# Fitting a helical minibinder to a DUF192 protein

How can a binder cover a patch of aromatic and aliphatic side chains while also accommodating the arginines, histidine and exposed backbone around it? That is the problem posed by this site on a DUF192 domain-containing protein from Selenomonas. The structures and outcomes here are computed rather than measured, so read every effect on binding as a prediction.

Target sequence: MRLLRTARGDVIRVEVADSFLRRFRGLMLRRALPADGGLLLAPCASIHMCFMRFAIDAVYLDDDCRILKIAPHLLPWLGLSCCRGAWGCLELPAGAAARLGLAVGERLSEDA

Starting binder sequence: MEGLSPEERRRRREERRAQILRLLREAMARSRAAVAARVRGMSDPAAGDREIALHLAADASMWERMERELDEEDRREEEEEQ

The two are predicted to dock like this:
């Protein structure tokens, strides 16, 4: 479990998955992500929602945790998104990117 | 030994692999049906064809990635048993 912080001081409780298999096992039984939580899949440059039962916001990051692209509200079963050059993808509950005021170019910081 | 024999361990890994791939295949089938339904509602046939092609390619890539990761997991577990 890691904590990421926005420029405005909001905190995201982040679980890390370092493989697609771990993401698949970790998400296929869930009905939702926690409201203040997220899943960071790294390395990752694309998201396929074919096994997801709930919507998410996909926030693509470079290796400095700078936001490259935000794909809001990826639909269950249908969602498909990619970001060429992304180091990883932070998956949030649908709507969380807007609620937190996230924007392309913003760098997230890790609490020490 | 409460540990399984090498043959029993291999059988369990094969069963787990088959279960994971079956679940992924079922999920992709459901996703494909949803894509087909969305495409039938689109006004631009070329956009619909492009959507279908993108999802088919994404499915194939994801299947290959899952197979590779399952192979790597099996190989790692076999090495730890030897």
């Amino acid at each position: 479990m890691r904590l990421l912080r926005t420029a405005r001081g909001d905190v995201i409780r982040v679980e890390v998955a370092d493989s697609f298999l771990r993401r698949f096992r970790g998400l296929m039984l869930r009905r939702a992500l926690p409201a203040d939580g997220g899943l960071l899949l790294a390395p990752c440059a694309s998201i396929h929602m074919c096994f997801m039962r709930f919507a998410i916001d996909a926030v693509y990051l470079d290796d400095d945790c700078r936001i490259l692209k935000i794909a809001p509200h990826l639909l269950p079963w249908l969602g498909l998104s990619c970001c060429r050059g992304a180091w990883g993808c932070l998956e949030l509950p649908a709507g969380a990117a807007a609620r937190l005021g996230l924007a392309v170019g913003e760098r997230l910081s890790e609490d020490a | 030994m409460e540990g399984l024999s090498p043959e029993e361990r291999r059988r369990r890994r094969e069963e787990r692999r088959a279960q994971i791939l079956r679940l992924l295949r079922e999920a992709m089938a459901r996703s494909r049906a949803a894509v087909a339904a969305r495409v039938r509602g689109m006004s631009d046939p070329a956009a619909g064809d492009r959507e279908i092609a993108l999802h088919l390619a994404a499915d194939a890539s994801m299947w290959e990635r899952m197979e590779r990761e399952l192979d790597e997991e099996d190989r790692r577990e076999e090495e730890e048993e030897q």

The 82-residue binder meets the target with two helices. Every substitution is in the binder, and each variant is built on and compared with the best design so far.

## The two ends of the interface

Is binding lost with p.Glu69Phe? Yes, predicted binding declines sharply. In the starting design, Glu69 on binder helix 2 lies against target Ser19, Phe20 and Leu21 and hydrogen-bonds to the backbone of Phe20 and Leu21. The variant has no reliable bound arrangement. Glutamate probably caps the exposed backbone NH groups at the start of a target helix, which a phenyl ring cannot do.

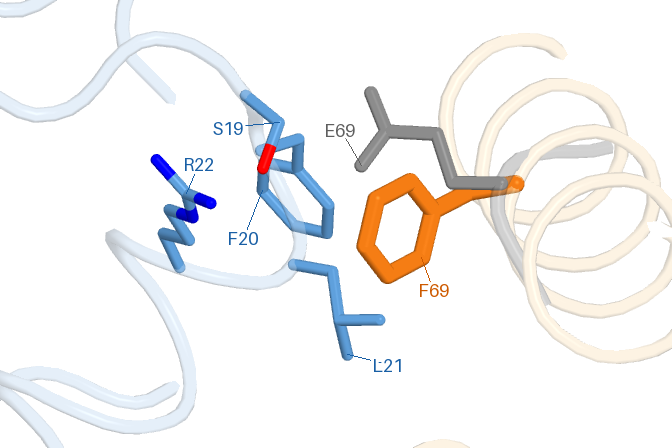
The p.Glu69Phe variant is laid onto the earlier pose, with the old side chain gray, the new one orange, and target Ser19, Phe20, Leu21 and Arg22 blue. Throughout, dashed lines are the polar contacts of just the one model drawn; the description keeps to bonds found in a majority of the models.

What does p.Val35Asn mean for binding to the target? Predicted binding is about the same. Val35 on binder helix 1 rests against target Leu78, which asparagine only grazes. Contacts also disappear elsewhere, including the hydrogen bond from binder His55 to the target backbone, so the contacts alone do not explain the tolerance. The starting design stays.

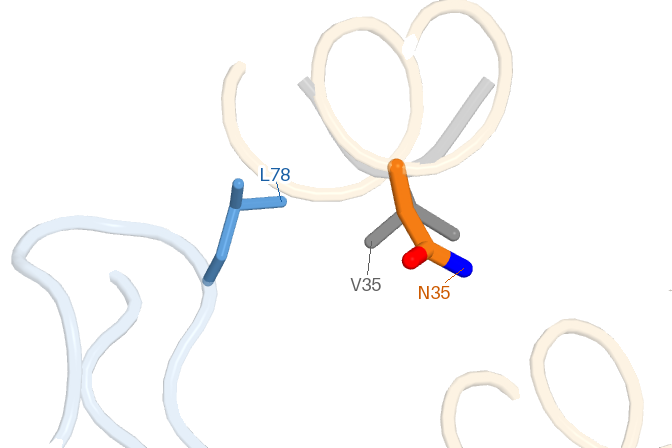
The p.Val35Asn substitution is shown beside target Leu78.

## Around target Phe51 and Phe20

Does p.Ala27Ser + p.Arg65Gln make this a better or a worse binder? A better binder, by prediction. On binder helix 1, Ala27 touches target Cys50 and Phe51, while serine keeps only Phe51. On helix 2, Gln65 lies against target Phe20 as arginine did. The contacts reveal no clear cause, and neither substitution can be credited alone. Both are carried forward.

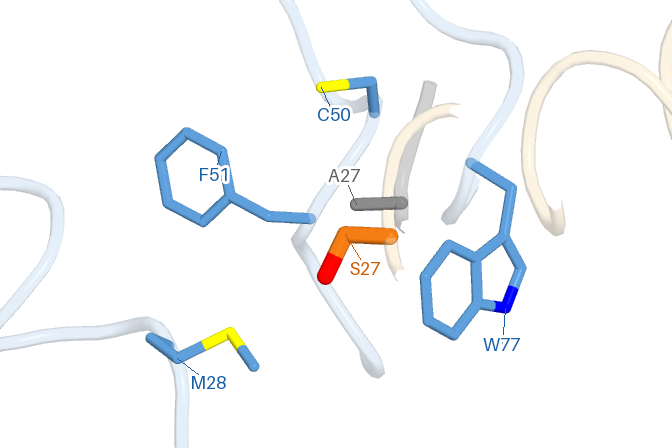
The p.Ala27Ser substitution is shown with target Met28, Cys50, Phe51 and Trp77.

Would ordering p.Ser27Tyr give me a better binder than I have now? No, it is predicted to be worse. Tyrosine still meets target Phe51, but binder His55 loses its hydrogen bond to the backbone of target Leu78, and binder Met62 leaves target His48. The larger ring may shift the binder enough to disturb its other helix.

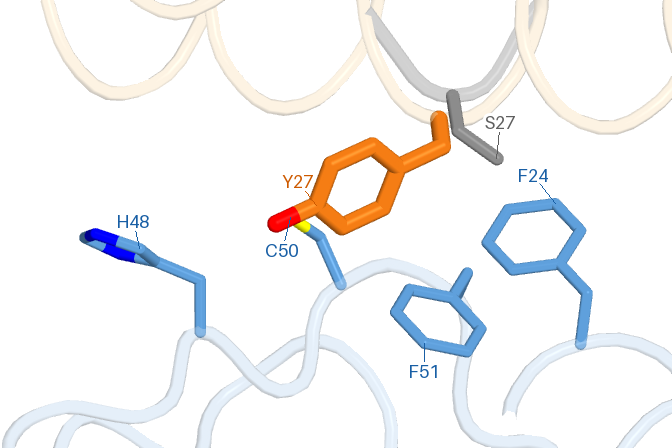
The p.Ser27Tyr substitution appears with target Phe24, His48, Cys50 and Phe51, the old binder laid onto the new pose.

## The target backbone at Phe20 and Trp77

Would you expect p.Glu69Arg to help this binder engage the target? No, it is expected to hinder engagement severely. No dependable pose remains once the glutamate that bonds to the backbone of target Phe20 and Leu21 is replaced. Arginine's positive side chain donates hydrogen bonds, a likely mismatch for backbone groups that need an acceptor.

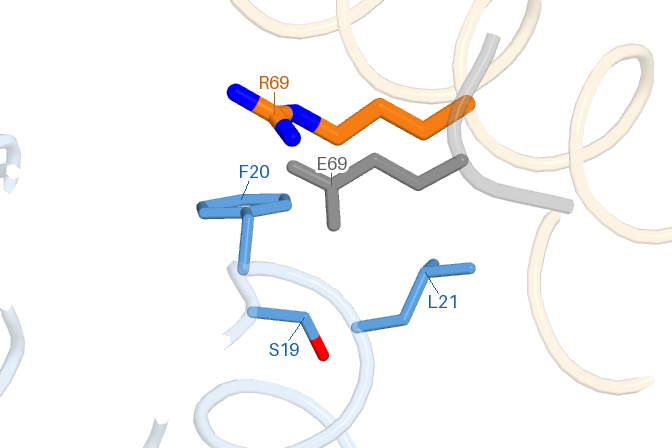
The p.Glu69Arg substitution is shown with target Ser19, Phe20 and Leu21.

Is p.Ser27Tyr + p.Ser31Met + p.Leu70Tyr something I'd regret ordering? Probably; modelled binding gets far worse. Beforehand, binder Ser27 touches target Phe51, and binder Leu70 touches target Leu21. Ser31, on binder helix 1, sits against target Cys50 and Trp77 and hydrogen-bonds to the latter's backbone. The variant cannot be placed with confidence. Added bulk and the missing Ser31 hydroxyl are both plausible causes.

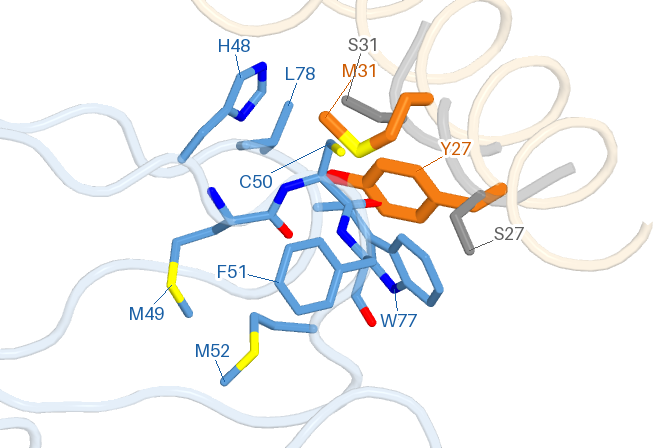
The p.Ser27Tyr + p.Ser31Met substitutions are laid onto the earlier pose near target His48, Cys50, Phe51 and Trp77.

Is binding lost with p.Ser31Leu + p.His55Val? Yes, computed binding falls steeply, and the pose becomes uncertain. Binder Ser31 and His55, on different helices, hydrogen-bond to the backbone of target Trp77 and Leu78, respectively, and His55 also touches target Leu80. Neither hydrocarbon replacement can form such a bond, which may release this target loop.

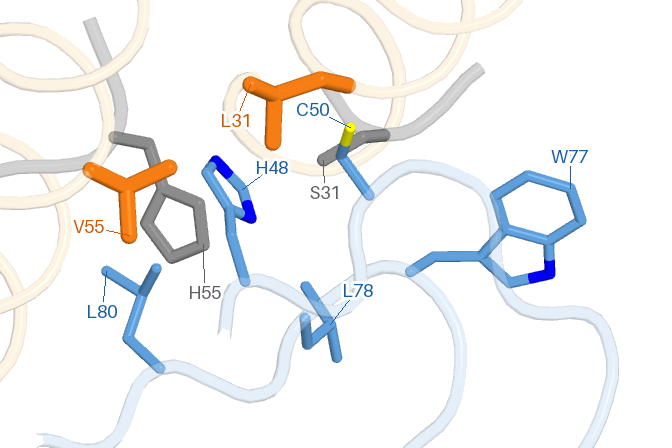
The p.Ser31Leu + p.His55Val variant is laid onto the earlier pose near target His48, Cys50, Trp77, Leu78 and Leu80.

How would you summarise the effect of p.Leu23Phe + p.Glu69Gly? Predicted binding is greatly reduced. Leu23 on binder helix 1 ordinarily lies against target Phe24 and Met28, but no trustworthy complex shows where its replacement goes. Glycine removes the binder's capping side chain altogether. That fits the earlier results at position 69, though the new ring may contribute.

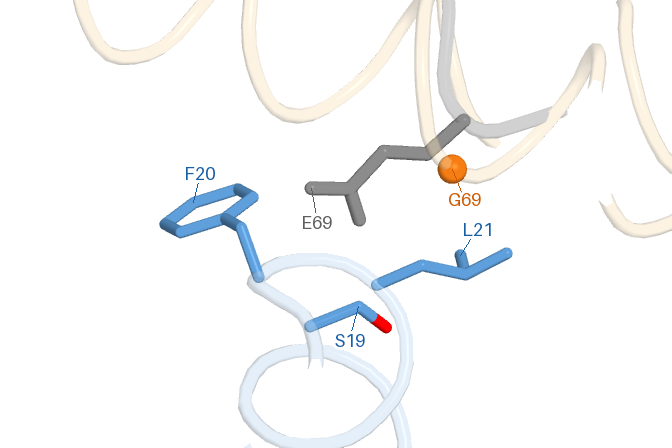
The p.Glu69Gly substitution is shown with target Ser19, Phe20 and Leu21.

Is the binder better or worse with p.Leu23Met + p.Ser31Leu + p.Arg38Met? Far worse, according to the prediction, with no settled pose. All three positions are on binder helix 1, where Leu23 meets target Phe24 and Met28, Ser31 bonds to target Trp77, and Arg38 leans on target Leu78. Replacing the small serine is again a suspect, but its effect is not isolated.

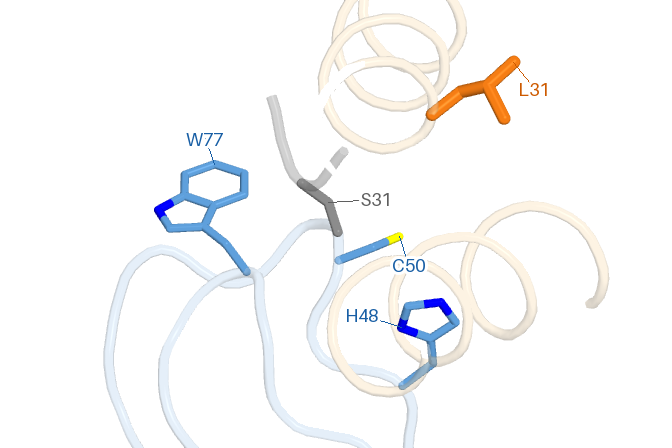
The p.Ser31Leu substitution is laid onto the earlier pose near target His48, Cys50 and Trp77.

## The target helix from Phe20 to Arg25

Would ordering p.Met66Asp give me a better binder? No, a much worse one is predicted. Met66 on binder helix 2 nestles among target Phe20, Leu21 and Phe24, whereas the aspartate variant finds no convincing fit. A short, charged side chain would probably fill this oily patch poorly and be costly to strip of water.

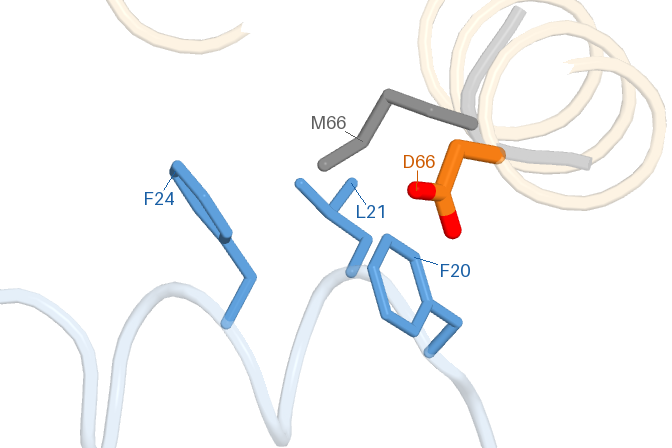
The p.Met66Asp variant is laid onto the earlier pose beside target Phe20, Leu21 and Phe24.

Would you expect p.Glu69His to help engagement? No, modelled engagement is far poorer, with no reliable placement. Histidine can accept a hydrogen bond, but its ring apparently cannot reproduce the reach, geometry or charge that glutamate brings to the backbone of target Phe20 and Leu21.

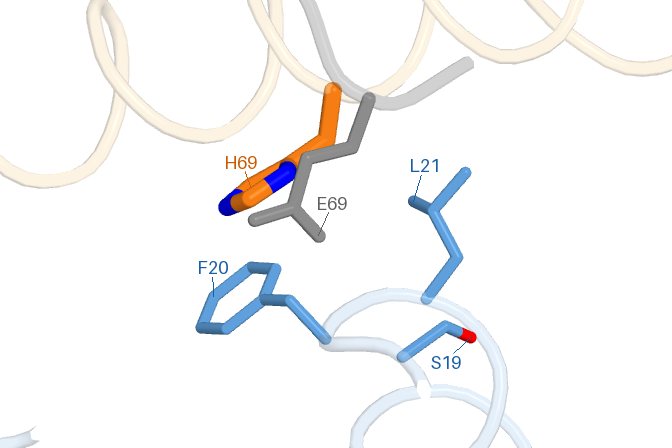
The p.Glu69His substitution is shown with target Ser19, Phe20 and Leu21.

Would I regret ordering p.Gln19Glu + p.Ile20Thr + p.Leu70Ile? No, it improves predicted binding. On binder helix 1, position 19 has no lasting target contact before or after, and Thr20 keeps isoleucine's contact with target Phe24 while giving up Leu21. On helix 2, Ile70 meets target Leu21 as leucine did, and binder Leu54 newly reaches target Leu80. A subtle reseating may explain the gain, but no single substitution can claim it. All three are carried forward.

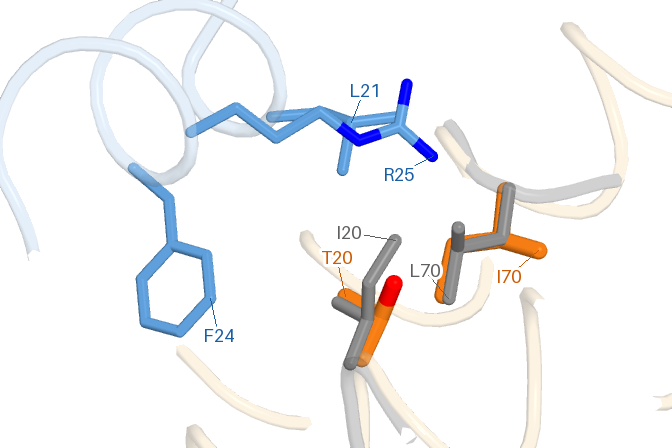
The p.Ile20Thr + p.Leu70Ile substitutions are shown with target Leu21, Phe24 and Arg25.

Is binding lost with p.Val35Ala + p.Met66Gly? Yes, predicted binding drops heavily, and no clear pose emerges. Alanine shortens the binder side chain facing target Leu78, while glycine deletes the one covering target Phe20, Leu21 and Phe24 and may weaken helix 2. The earlier single substitutions point toward position 66, although this pair cannot establish that.

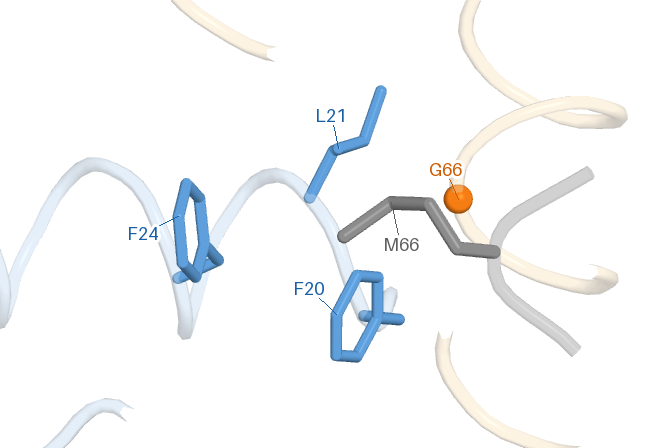
The p.Met66Gly substitution is shown with target Phe20, Leu21 and Phe24.

What is the binding consequence of p.His55Leu + p.Glu69Asn? Predicted binding is reduced. Binder Leu55 loses histidine's bond to target Leu78 and its contact with Leu80, and other binder contacts with target Trp77, Leu78 and Leu80 fall away. Binder Asn69 packs less broadly than glutamate but keeps the hydrogen bonds to target Phe20 and Leu21. Its amide oxygen may be why a defined pose survives.

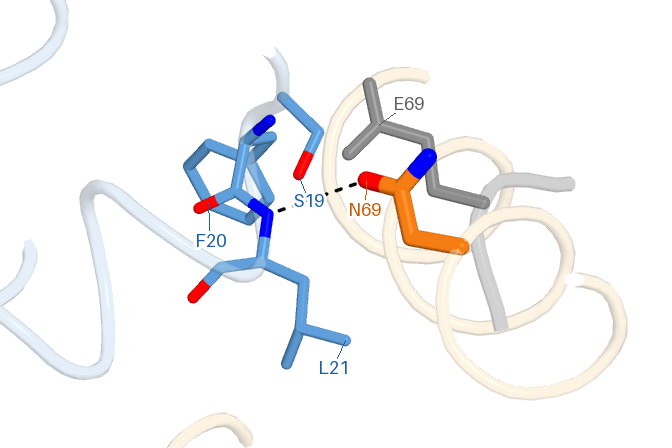
The p.Glu69Asn substitution is shown with target Ser19, Phe20 and Leu21.

Does p.Arg16Leu turn this into a better or a worse binder? A worse one, as modelled. Arg16 on binder helix 1 sits near target Arg25, so removing its charge might seem helpful. Yet leucine makes no lasting target contact, and binder Leu54 parts from target Leu80. The local contacts do not explain the decline.

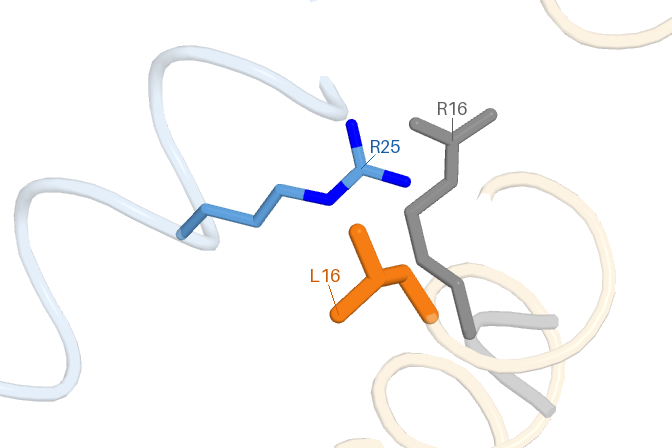
The p.Arg16Leu substitution is shown beside target Arg25.

## The centre around target His48 and Cys50

Would ordering p.Ser27Trp + p.His55Arg + p.Met62His give me a better binder? No, it is predicted to be far worse. Binder Trp27 spreads beyond target Phe51 to Phe24, Met28, Met52, Arg53 and Trp77. However, binder Arg55 loses the backbone bond and only brushes the target, binder His62 keeps target Phe20 and His48 but drops Cys50, and binder Leu54 and Ala58 leave target Leu80. The tryptophan's wider reach apparently cannot offset these losses.

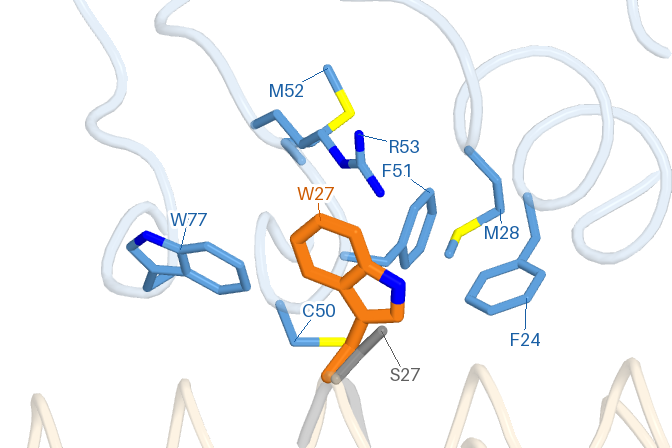
The p.Ser27Trp substitution is shown with target Phe24, Met28, Cys50, Phe51, Met52, Arg53 and Trp77.

Would you expect p.Met62Phe to help this binder engage the target? Yes, it is predicted to help. On binder helix 2, methionine touches target Phe20, His48 and Cys50, and phenylalanine trades Phe20 for Phe51. Binder Thr20 gains a hydrogen bond to target Arg25, while it and binder Leu23 leave target Phe24. A rigid ring plausibly fits this aromatic neighbourhood better than a flexible chain. The substitution is carried forward.

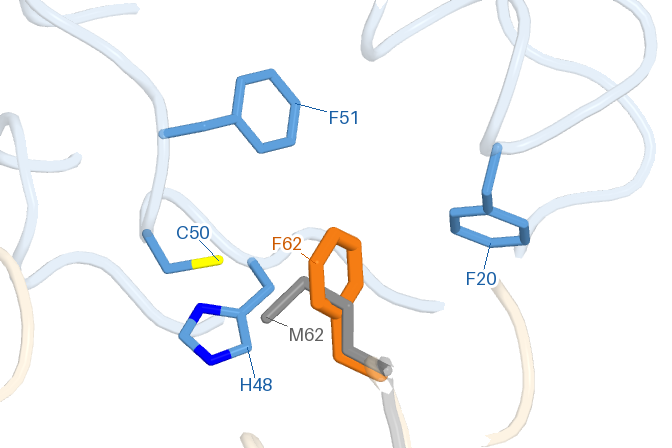
The p.Met62Phe substitution is shown with target Phe20, His48, Cys50 and Phe51.

Is p.Ser31Tyr + p.Glu69Thr something I'd regret ordering? Probably; computed binding is much worse, with no credible pose. Tyrosine may be too large for the serine's place beside target Cys50 and Trp77, and threonine too short to reach the backbone of target Phe20 and Leu21. Either or both could be responsible.

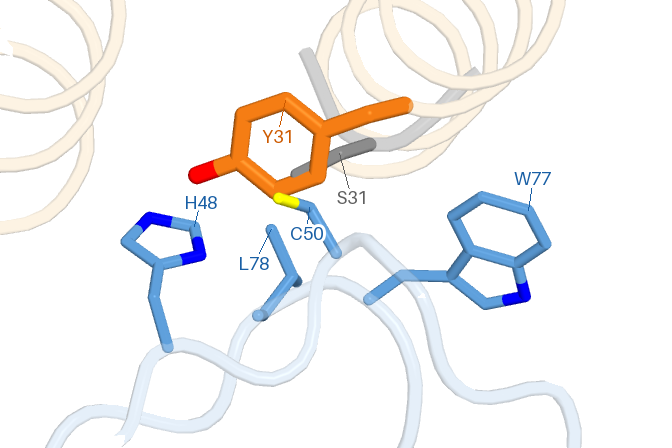
The p.Ser31Tyr substitution is shown with target His48, Cys50, Trp77 and Leu78.

Is binding lost with p.Leu24Phe + p.Arg30Lys? Yes, predicted binding declines greatly. On binder helix 1, the new phenylalanine keeps leucine's contact with target Phe24 and adds target Phe20. Binder Lys30 stays against target Trp77 without arginine's close approach to target Arg53. Despite added packing elsewhere, binder Asp59 loses its hydrogen bond to target His48, and binder Phe62 swaps target Phe51 for Phe20. The extra ring may crowd the centre, though the lysine cannot be excluded as a cause.

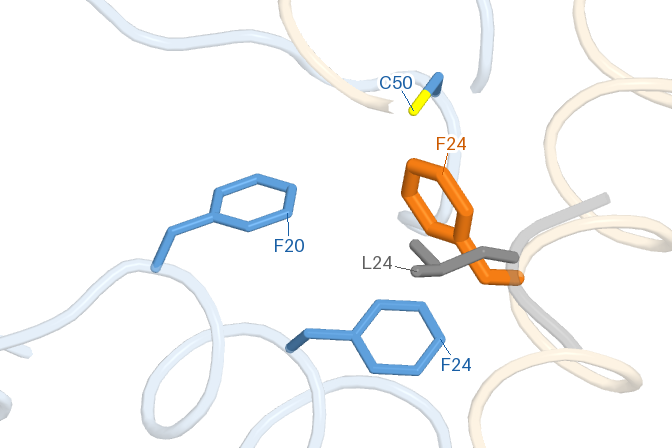
The binder's p.Leu24Phe substitution is shown with target Phe20, Phe24 and Cys50.

## The whole interface

The best design overall carries p.Gln19Glu + p.Ile20Thr + p.Ala27Ser + p.Met62Phe + p.Arg65Gln + p.Leu70Ile and is predicted to bind far better than the starting design, with a confidently modelled interface.

Final binder sequence: MEGLSPEERRRRREERRAETLRLLRESMARSRAAVAARVRGMSDPAAGDREIALHLAADASFWEQMEREIDEEDRREEEEEQ

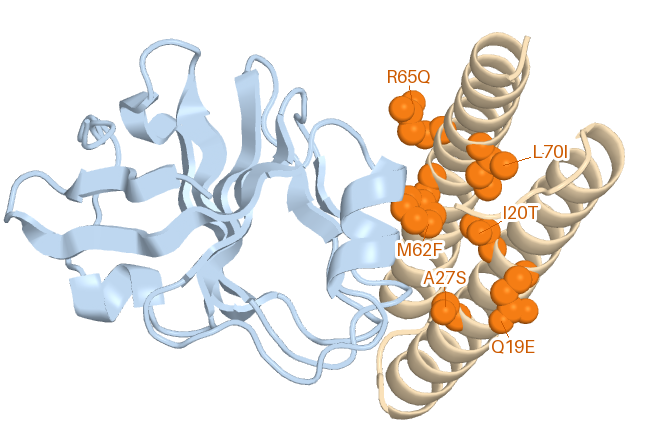
The final complex has the target in pale blue and the binder in pale orange, with side chains that differ from the start as orange spheres.

The predictions favor a hydrophobic centre flanked by hydrogen bonds to the target backbone. In the centre, they prefer phenylalanine at binder position 62, against target His48, Cys50 and Phe51, and a long nonpolar methionine at 66, against target Phe20, Leu21 and Phe24. On one flank, they favor an acceptor at binder position 69, with glutamate the best of those tried. On the other, they favor keeping binder Ser31 and His55 for the backbone of target Trp77 and Leu78, although that evidence comes from combined substitutions.

They also favor a small residue at binder position 27, while position 35 tolerates asparagine. They weigh against bulk at binder positions 27 and 31, aspartate or glycine at 66, leucine in place of Arg16, and extra packing that comes at the expense of the existing hydrogen bonds.